The target was a bacterial lipoprotein with this sequence: MKKLFLLLLTAFIFIGCSSDDDTIYDFIGTWSGTYEGSDKGDFNFVVASDGKLTGTMHSTVKDENYVITGNVTDTGDLTGVIGTPSDGDFHGTLTREDKKGTGGWTNSVPTPTRAGTWTGAKNKQ

The starting binder was a nanobody (VHH) with this sequence: DVQLQESGGGLVQAGGSLRLSCAASGSVSKFLVMGWWRQAPGKEREFVARIRKDGSTLLADSVKGRFTISIDSAENTLALQMNRLKPEDTAVYYCFAWHRGPYWGQGTQVTVSS

This is the structural model for those sequences.
């Protein structure tokens, strides 16, 4: 017990040694939030252990659902599409420390093209 | 910090062409997305085109077949080639980039006379 305190003190100041915390694990799970702009509504997505992202956006204006697919890196970079690559974009950043996310979106189906921003957070497990 | 600066705007007759460029102060290879938005007088800012890091593109329906978006990594620039311009293309065009947050240029005026 006595030498464990020194290890704990060292652990709290080893900023360079905490690089092992940069894993996809912190992003795995269900995320949800809202989006705004020329359309608005809510979304949810699941990040799998391989970084693949799947989810749904729901427009409260059009009462329609759109499929989201994409990937999240171990640094929290989110790249995705709404529908197909030619129809829309869903991009952003997930932040490990506060378990929040922000980004932008575009959707060209149906016309006219709509776009805006999104914010979200990781759901409790 | 990233700064974006647009150039290439101006006055052009309907049916003409313009090429917009956007210089970035940081390497373009770090951006997940770069693109173009525009805002006409009295209207909301609207999406024009974007290019992802992997080179895939998306263009708004109103500009498909007329506009082309590209990136030149060697020159560290984003470009928008605008052909067959129409009066409704008149707007301020903004360069956009995403890297852990949004970055916007100051905009460049494009005016298409009929």
């Amino acid at each position: 017990m006595k030498k464990l305190f020194l290890l704990l003190l060292t652990a709290f100041i080893f900023i360079g040694c905490s690089s092992d915390d940069d894993t996809i694990y912190d992003f795995i799970g269900t995320w949800s939030g809202t989006y705004e702009g020329s359309d608005k509504g809510d979304f949810n997505f699941v990040v799998a252990s391989d970084g693949k992202l799947t989810g749904t956006m729901h427009s409260t204006v059009k009462d329609e659902n759109y499929v989201i697919t994409g990937n999240v890196t171990d640094t929290g970079d989110l790249t995705g599409v709404i529908g197909t690559p030619s129809d829309g974009d869903f991009h952003g950043t997930l932040t490990r420390e506060d378990k929040k996310g922000t980004g932008g979106w575009t959707n060209s189906v149906p016309t006219p093209t709509r776009a805006g921003t999104w914010t979200g957070a990781k759901n409790k497990q | 910090d990233v700064q974006l600066q647009e150039s290439g705007g101006g006055l052009v007759q309907a049916g003409g062409s313009l090429r917009l460029s956007c210089a970035a102060s940081g390497s373009v290879s770090k951006f997940l997305v770069m693109g173009w938005w525009r805002q006409a007088p009295g209207k909301e800012r609207e999406f024009v085109a974007r290019i992802r890091k992997d080179g895939s593109t998306l263009l708004a329906d109103s500009v498909k077949g007329r506009f082309t978006i590209s990136i030149d990594s060697a020159e560290n620039t984003l470009a928008l080639q605008m052909n067959r311009l129409k009066p409704e293309d008149t707007a301020v065009y903004y360069c956009f980039a995403w890297h852990r947050g949004p970055y916007w240029g100051q905009g460049t005026q494009v005016t298409v006379s009929s």

The site lay across several target strands and their adjoining loops, a surface rich in threonine and glycine that also carried H91 and the acidic D77 and D89. From the nanobody's CDR1, L32 rested on target D77 and T79, and V33 on target H91. In CDR2, R50 formed a salt bridge with target D89, while W98 in CDR3 covered target H91, G92, T102 and G103. Framework residues W37, F47 and D61 met the target between T106 and A115. Numbering is sequential along each chain and follows no antibody scheme.

All structures and binding effects here were model predictions, so experiments might show something different. Each mutant was made from the working design, meaning the best one up to that point.

## R100→G

The first substitution, R100→G in CDR3, removed an arginine that only grazed target T93. Predicted binding was far worse than that of the starting design, which was kept. The mutant could not be placed reliably on the target. So faint a contact hardly explained the loss, but glycine may have made the loop too flexible.

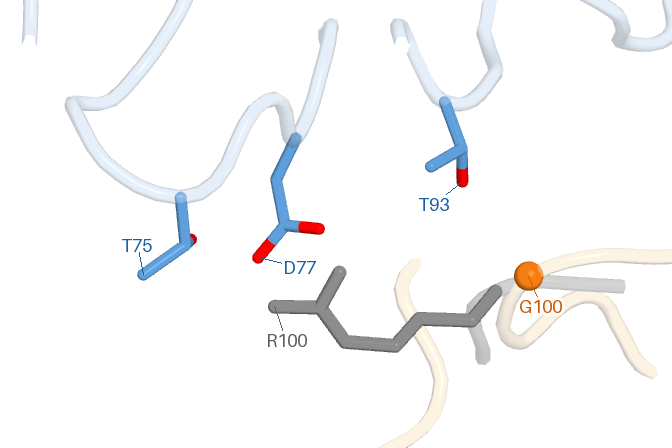
Binder substitution R100→G, with the old residue in gray, the new one in orange, and target T75, D77 and T93 in blue. In every panel, a dashed line is a polar contact in that particular model; the text counts only contacts that most of the models share.

## R52→L

In CDR2, R52→L replaced an arginine in marginal contact with target T79, G80, V81 and D89. Against the working design, this mutant likely won on predicted binding, and it was carried forward. L52 settled against target D89. Elsewhere, binder L58 gained contact with target T106, and binder D61 a hydrogen bond to target T113. A compact nonpolar side chain probably let this face of the nanobody sit closer.

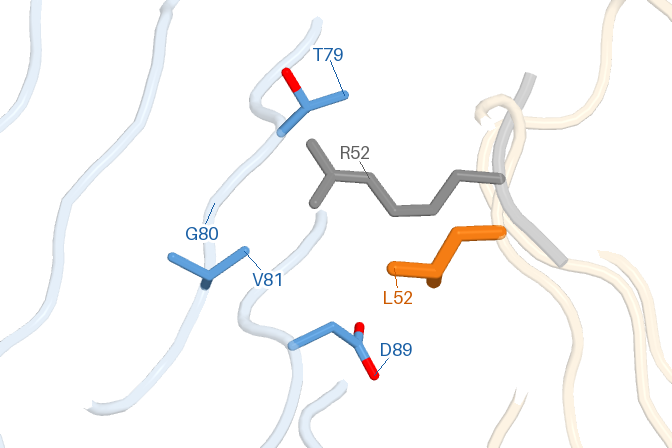
Binder substitution R52→L beside target T79, G80, V81 and D89.

## L58→F

L58→F enlarged a CDR2 leucine that lay against target T106, S108 and T113. The computed outcome for engagement of the target was a large loss, so leucine stayed. No dependable binding arrangement emerged. The rigid ring may have been too bulky for the space among these small residues.

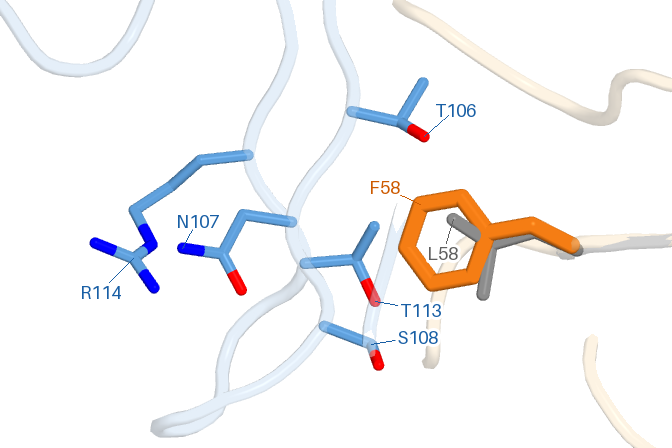
Binder substitution L58→F, laid onto the earlier design's pose, with target T106, S108 and T113.

## L58→K

L58→K put a charged side chain at the same contact with target T106, S108 and T113. Modeling suggested that the binder lost much of its affinity, and the substitution was dropped. The bound geometry was uncertain, but partly burying lysine's charge where leucine had fitted would plausibly be costly.

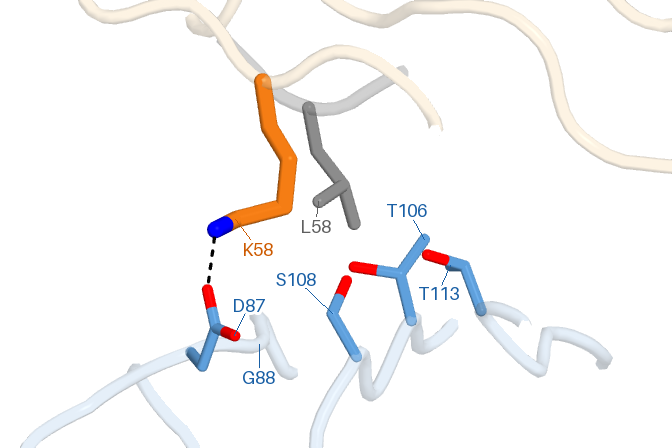
Binder substitution L58→K near target D87, T106, S108 and T113.

## G101→N

G101→N added a side chain to a CDR3 glycine that just brushed target T93. Binding was predicted to be far worse than that of the working design, which stood. The model settled on no clear complex, so contacts offered no explanation. The loop may have needed a backbone shape that glycine adopts most easily.

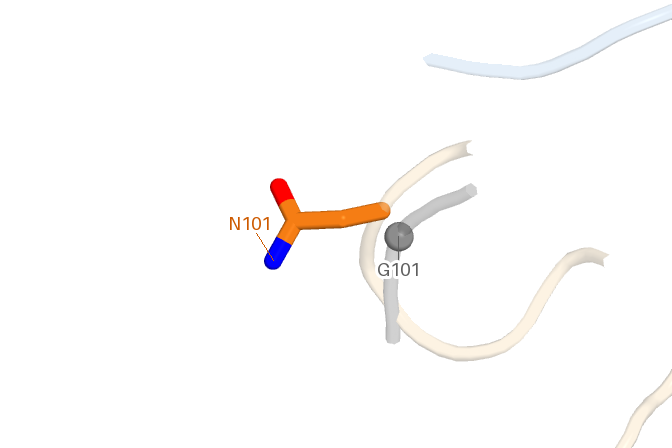
Binder substitution G101→N, with no target residue near enough to draw.

## L32→H

In CDR1, L32→H put a polar ring in place of the leucine resting on target D77 and T79. The mutant likely lost to the working design on modeled binding and was set aside. H32 kept target T79 and exchanged D77 for H91. Histidine's nitrogens may have given up water without finding hydrogen bonds in return.

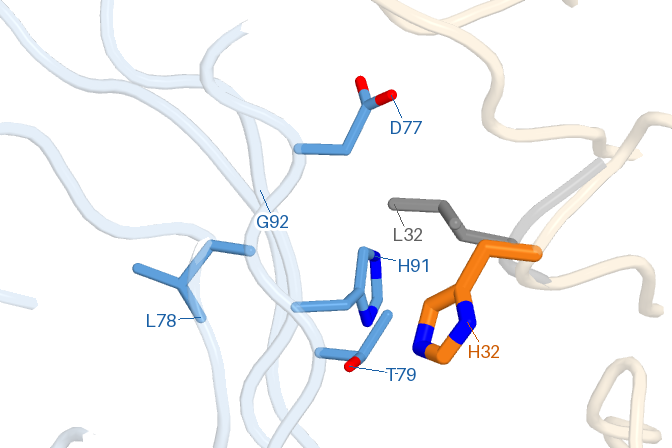
Binder substitution L32→H with target D77, T79 and H91.

## R50→N

R50→N shortened and neutralized a CDR2 arginine that lay against target D89, formed a salt bridge with it and hydrogen-bonded to target T106. The predicted result for target engagement was a loss, and arginine was retained. N50 scarcely reached either partner. Binder L52 also lost its contact with target D89, and binder D61 its hydrogen bond to the backbone of target T113, suggesting that arginine helped seat the surrounding interface.

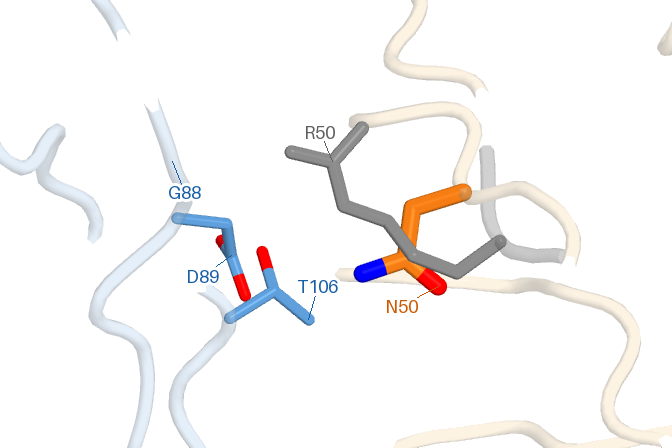
Binder substitution R50→N with target G88, D89 and T106.

## R100→I

R100→I returned to the CDR3 arginine, which in the working design now hydrogen-bonded to target T75 and formed a salt bridge with target D77. Modeling suggested that the binder gained affinity, and this substitution joined R52→L in the working design.

Both polar contacts disappeared, and the backbone of I100 hydrogen-bonded to target T93. In CDR2, binder R50 gained a hydrogen bond to the backbone of target P85, while L52 and S56 closed against that proline. Isoleucine branches near the backbone and restricts its motion, so it may have steadied the loop where glycine had loosened it. The better overall fit apparently outweighed a salt bridge.

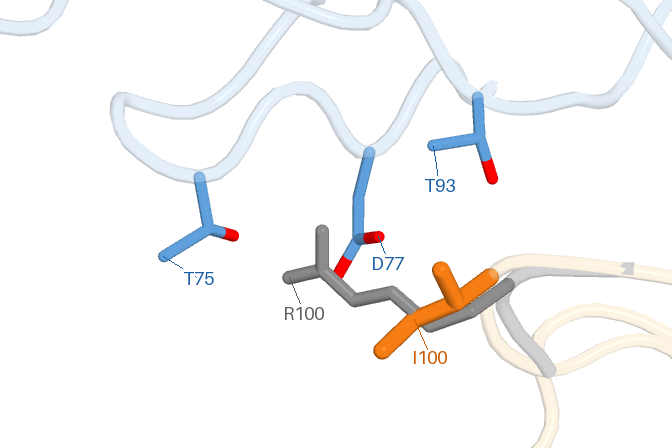
Binder substitution R100→I with target T75, D77 and T93.

## L52→K

L52→K restored a positive charge where the CDR2 leucine touched target P85 and D89. Predicted binding was far worse than that of the working design, so leucine remained. No trustworthy complex was obtained. Despite the nearby aspartate, both lysine and arginine fared worse than leucine, suggesting that this position rewarded nonpolar packing more than charge pairing.

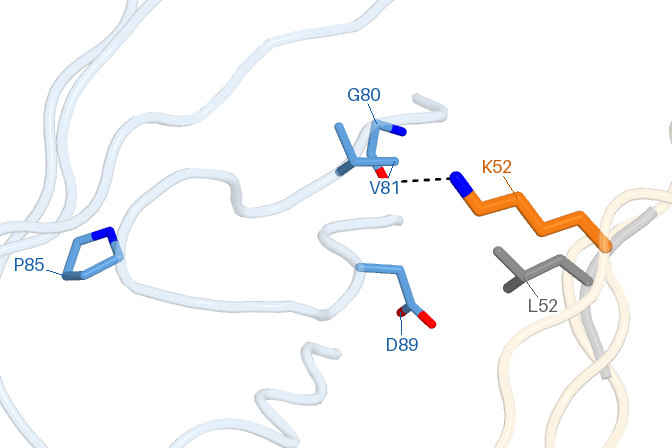
Binder substitution L52→K with target G80, V81, P85 and D89.

## W98→Y

W98→Y changed the CDR3 tryptophan that covered target H91, G92, T102 and G103 and hydrogen-bonded to target T93. Against the working design, the mutant likely lost on computed binding and was not kept. Y98 still lay over target H91, G92 and G103, with hydrogen bonds to T93 and the backbones of T93 and T102. Glycines leave a strand's surface open to a broad, flat ring, and the added hydrogen bonds probably could not make up for tyrosine's smaller area.

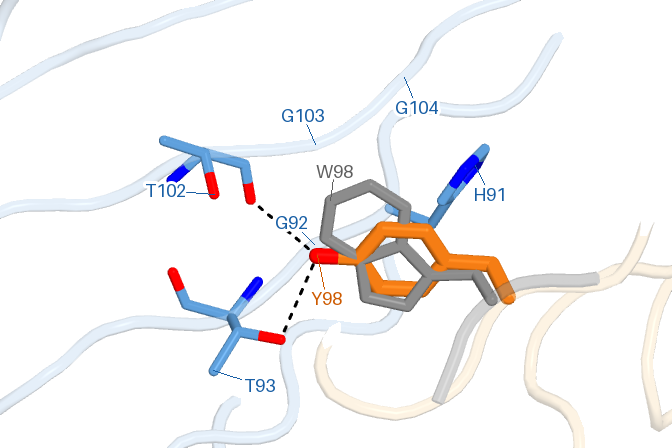
Binder substitution W98→Y with target H91, G92, T93, T102 and G103.

## G101→S

G101→S placed a small side chain on the CDR3 glycine at the edge of target T93. The modeled effect on engagement was a loss, and glycine stayed. S101 made no consistent contact with the target. Serine cost less than asparagine had, which fitted a tight turn with little tolerance for side chains, although the contacts did not establish this.

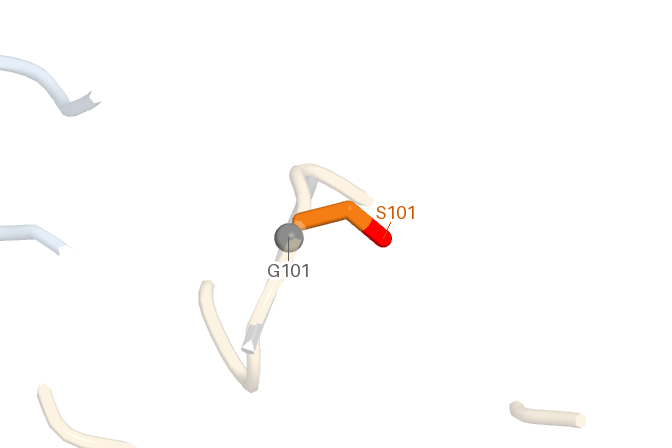
Binder substitution G101→S, with no target residue close enough to show.

## W98→F

W98→F put a plain phenyl ring in place of the tryptophan spanning target H91, G92, T102 and G103 and bonded to T93. Modeling indicated a large drop in affinity, leaving the working design unchanged. The mutant's position on the target was unresolved. Phenylalanine is smaller than tryptophan and, unlike tyrosine, has no side-chain hydrogen-bonding group, so both area and a polar anchor probably mattered.

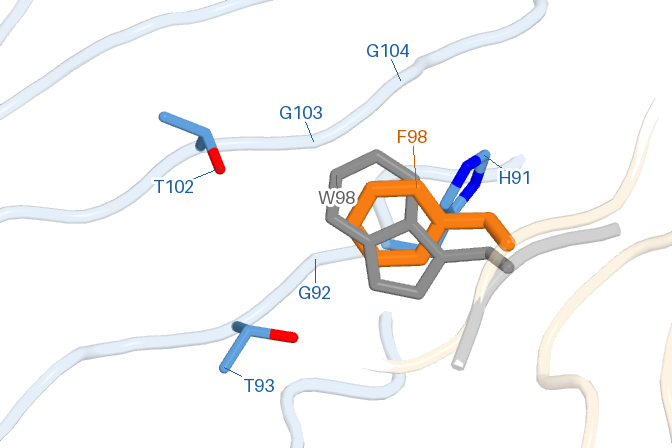
Binder substitution W98→F with target H91, G92, T93, T102 and G103.

## L58→T

L58→T brought a shorter, more polar residue to the CDR2 contact with target T106, S108 and T113. Binding was expected to be far worse than that of the working design, and the mutant was discarded. It had no well-defined placement. With phenylalanine and lysine also disfavored, the position seemed to need both leucine's size and its nonpolar character.

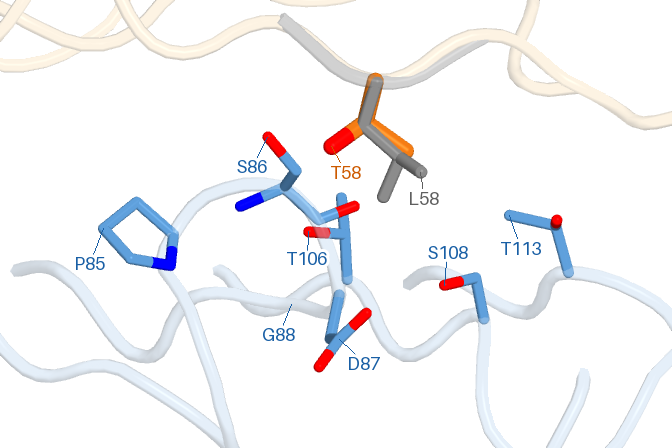
Binder substitution L58→T, overlaid on the earlier design's pose, with target T106, S108 and T113.

## R50→L

R50→L removed the CDR2 arginine that paired with target D89 and hydrogen-bonded to target T106 and the backbone of P85. On predicted binding, the mutant likely lost by a wide margin, and the working design stood. No reliable complex was found. Leucine's side chain can make none of those polar interactions, which may explain why it did even less well than asparagine had.

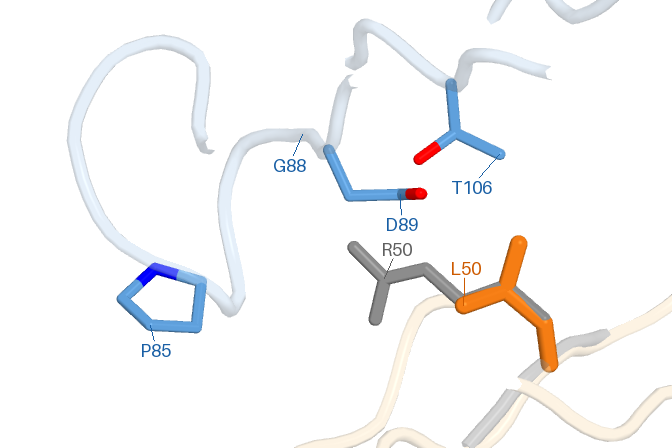
Binder substitution R50→L, laid onto the earlier design's pose, with target P85, D89 and T106.

## V33→E

V33→E introduced an acid where the CDR1 valine leaned on target H91. The computed outcome for engagement was a large loss, so valine was kept. The model could not position this mutant with any certainty. Glutamate may have been too long and polar for the contact, and nearby target D89 may have repelled it.

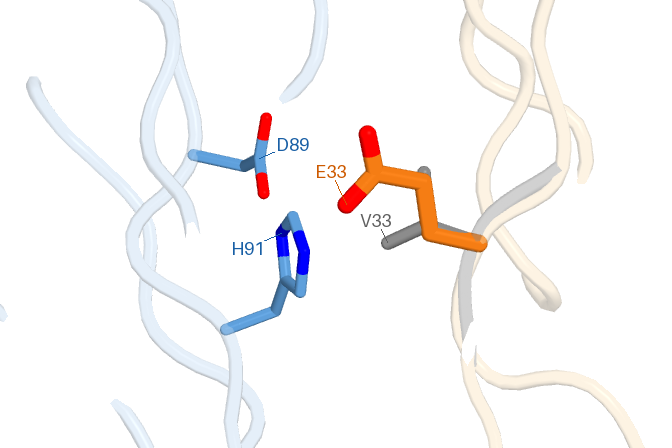
Binder substitution V33→E, overlaid on the earlier design's pose, with target D89 and H91.

## L32→F

L32→F put a nonpolar ring in place of the CDR1 leucine on target D77 and T79. Modeling suggested that the binder gained affinity, and the mutant became the working design. F32 lay against target T79 and H91, while binder R50 lost its close packing with target D89 but kept the salt bridge. Histidine had reached the same partners in an earlier working design, so contacts alone did not explain the difference. Phenylalanine's more hydrophobic ring was probably easier to bury.

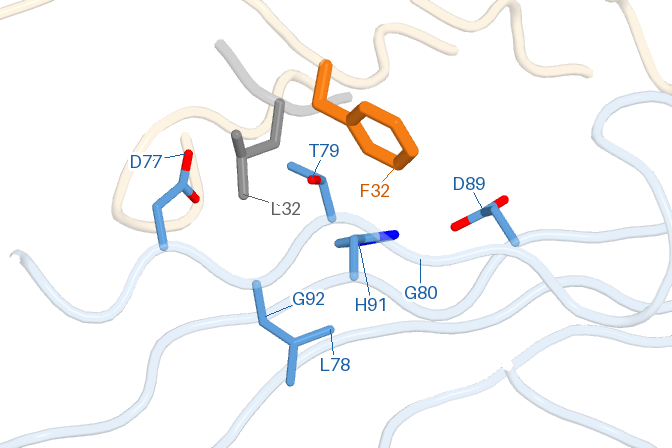
Binder substitution L32→F with target D77, T79, D89 and H91.

## The final design and the target's preferences

The best design carried L32→F, R52→L and R100→I. It had a confidently modeled interface and was predicted to bind far better than the start.

Its sequence was: DVQLQESGGGLVQAGGSLRLSCAASGSVSKFFVMGWWRQAPGKEREFVARILKDGSTLLADSVKGRFTISIDSAENTLALQMNRLKPEDTAVYYCFAWHIGPYWGQGTQVTVSS

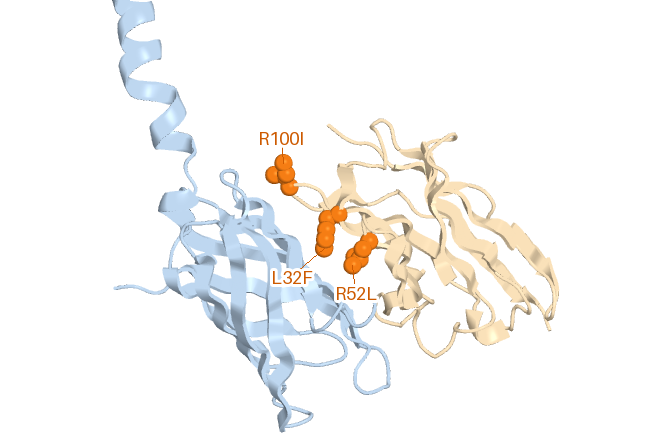
The whole final complex, with the target in pale blue, the binder in pale orange and the side chains changed from the start as orange spheres.

The predictions favored two anchors on the binder. One was tryptophan at 98, a broad hydrogen-bonding ring over target H91, G92, T93 and G103. The other was arginine at 50, long enough to link target D89, T106 and the backbone of P85.

Around these anchors they favored nonpolar side chains of the proper size: phenylalanine at 32 against target T79 and H91, valine at 33 against H91, leucine at 52 against P85 and D89, and leucine at 58 among T106, S108 and T113. In CDR3 they preferred isoleucine at 100, which ended up against target D77, and glycine at 101, whose backbone hydrogen-bonded to target T93. Binder W37, F47, S56, L59 and D61 also touched the target but were never varied.

The changes to avoid, according to the predictions, were a smaller ring at binder position 98, a shorter neutral residue at 50, positive charge at 52 or 58, a ring or a small polar residue at 58, histidine at 32, glutamate at 33, glycine at 100 and a side chain at 101. Although the site carried acidic residues, positive charge was favored only at 50 among the positions tested.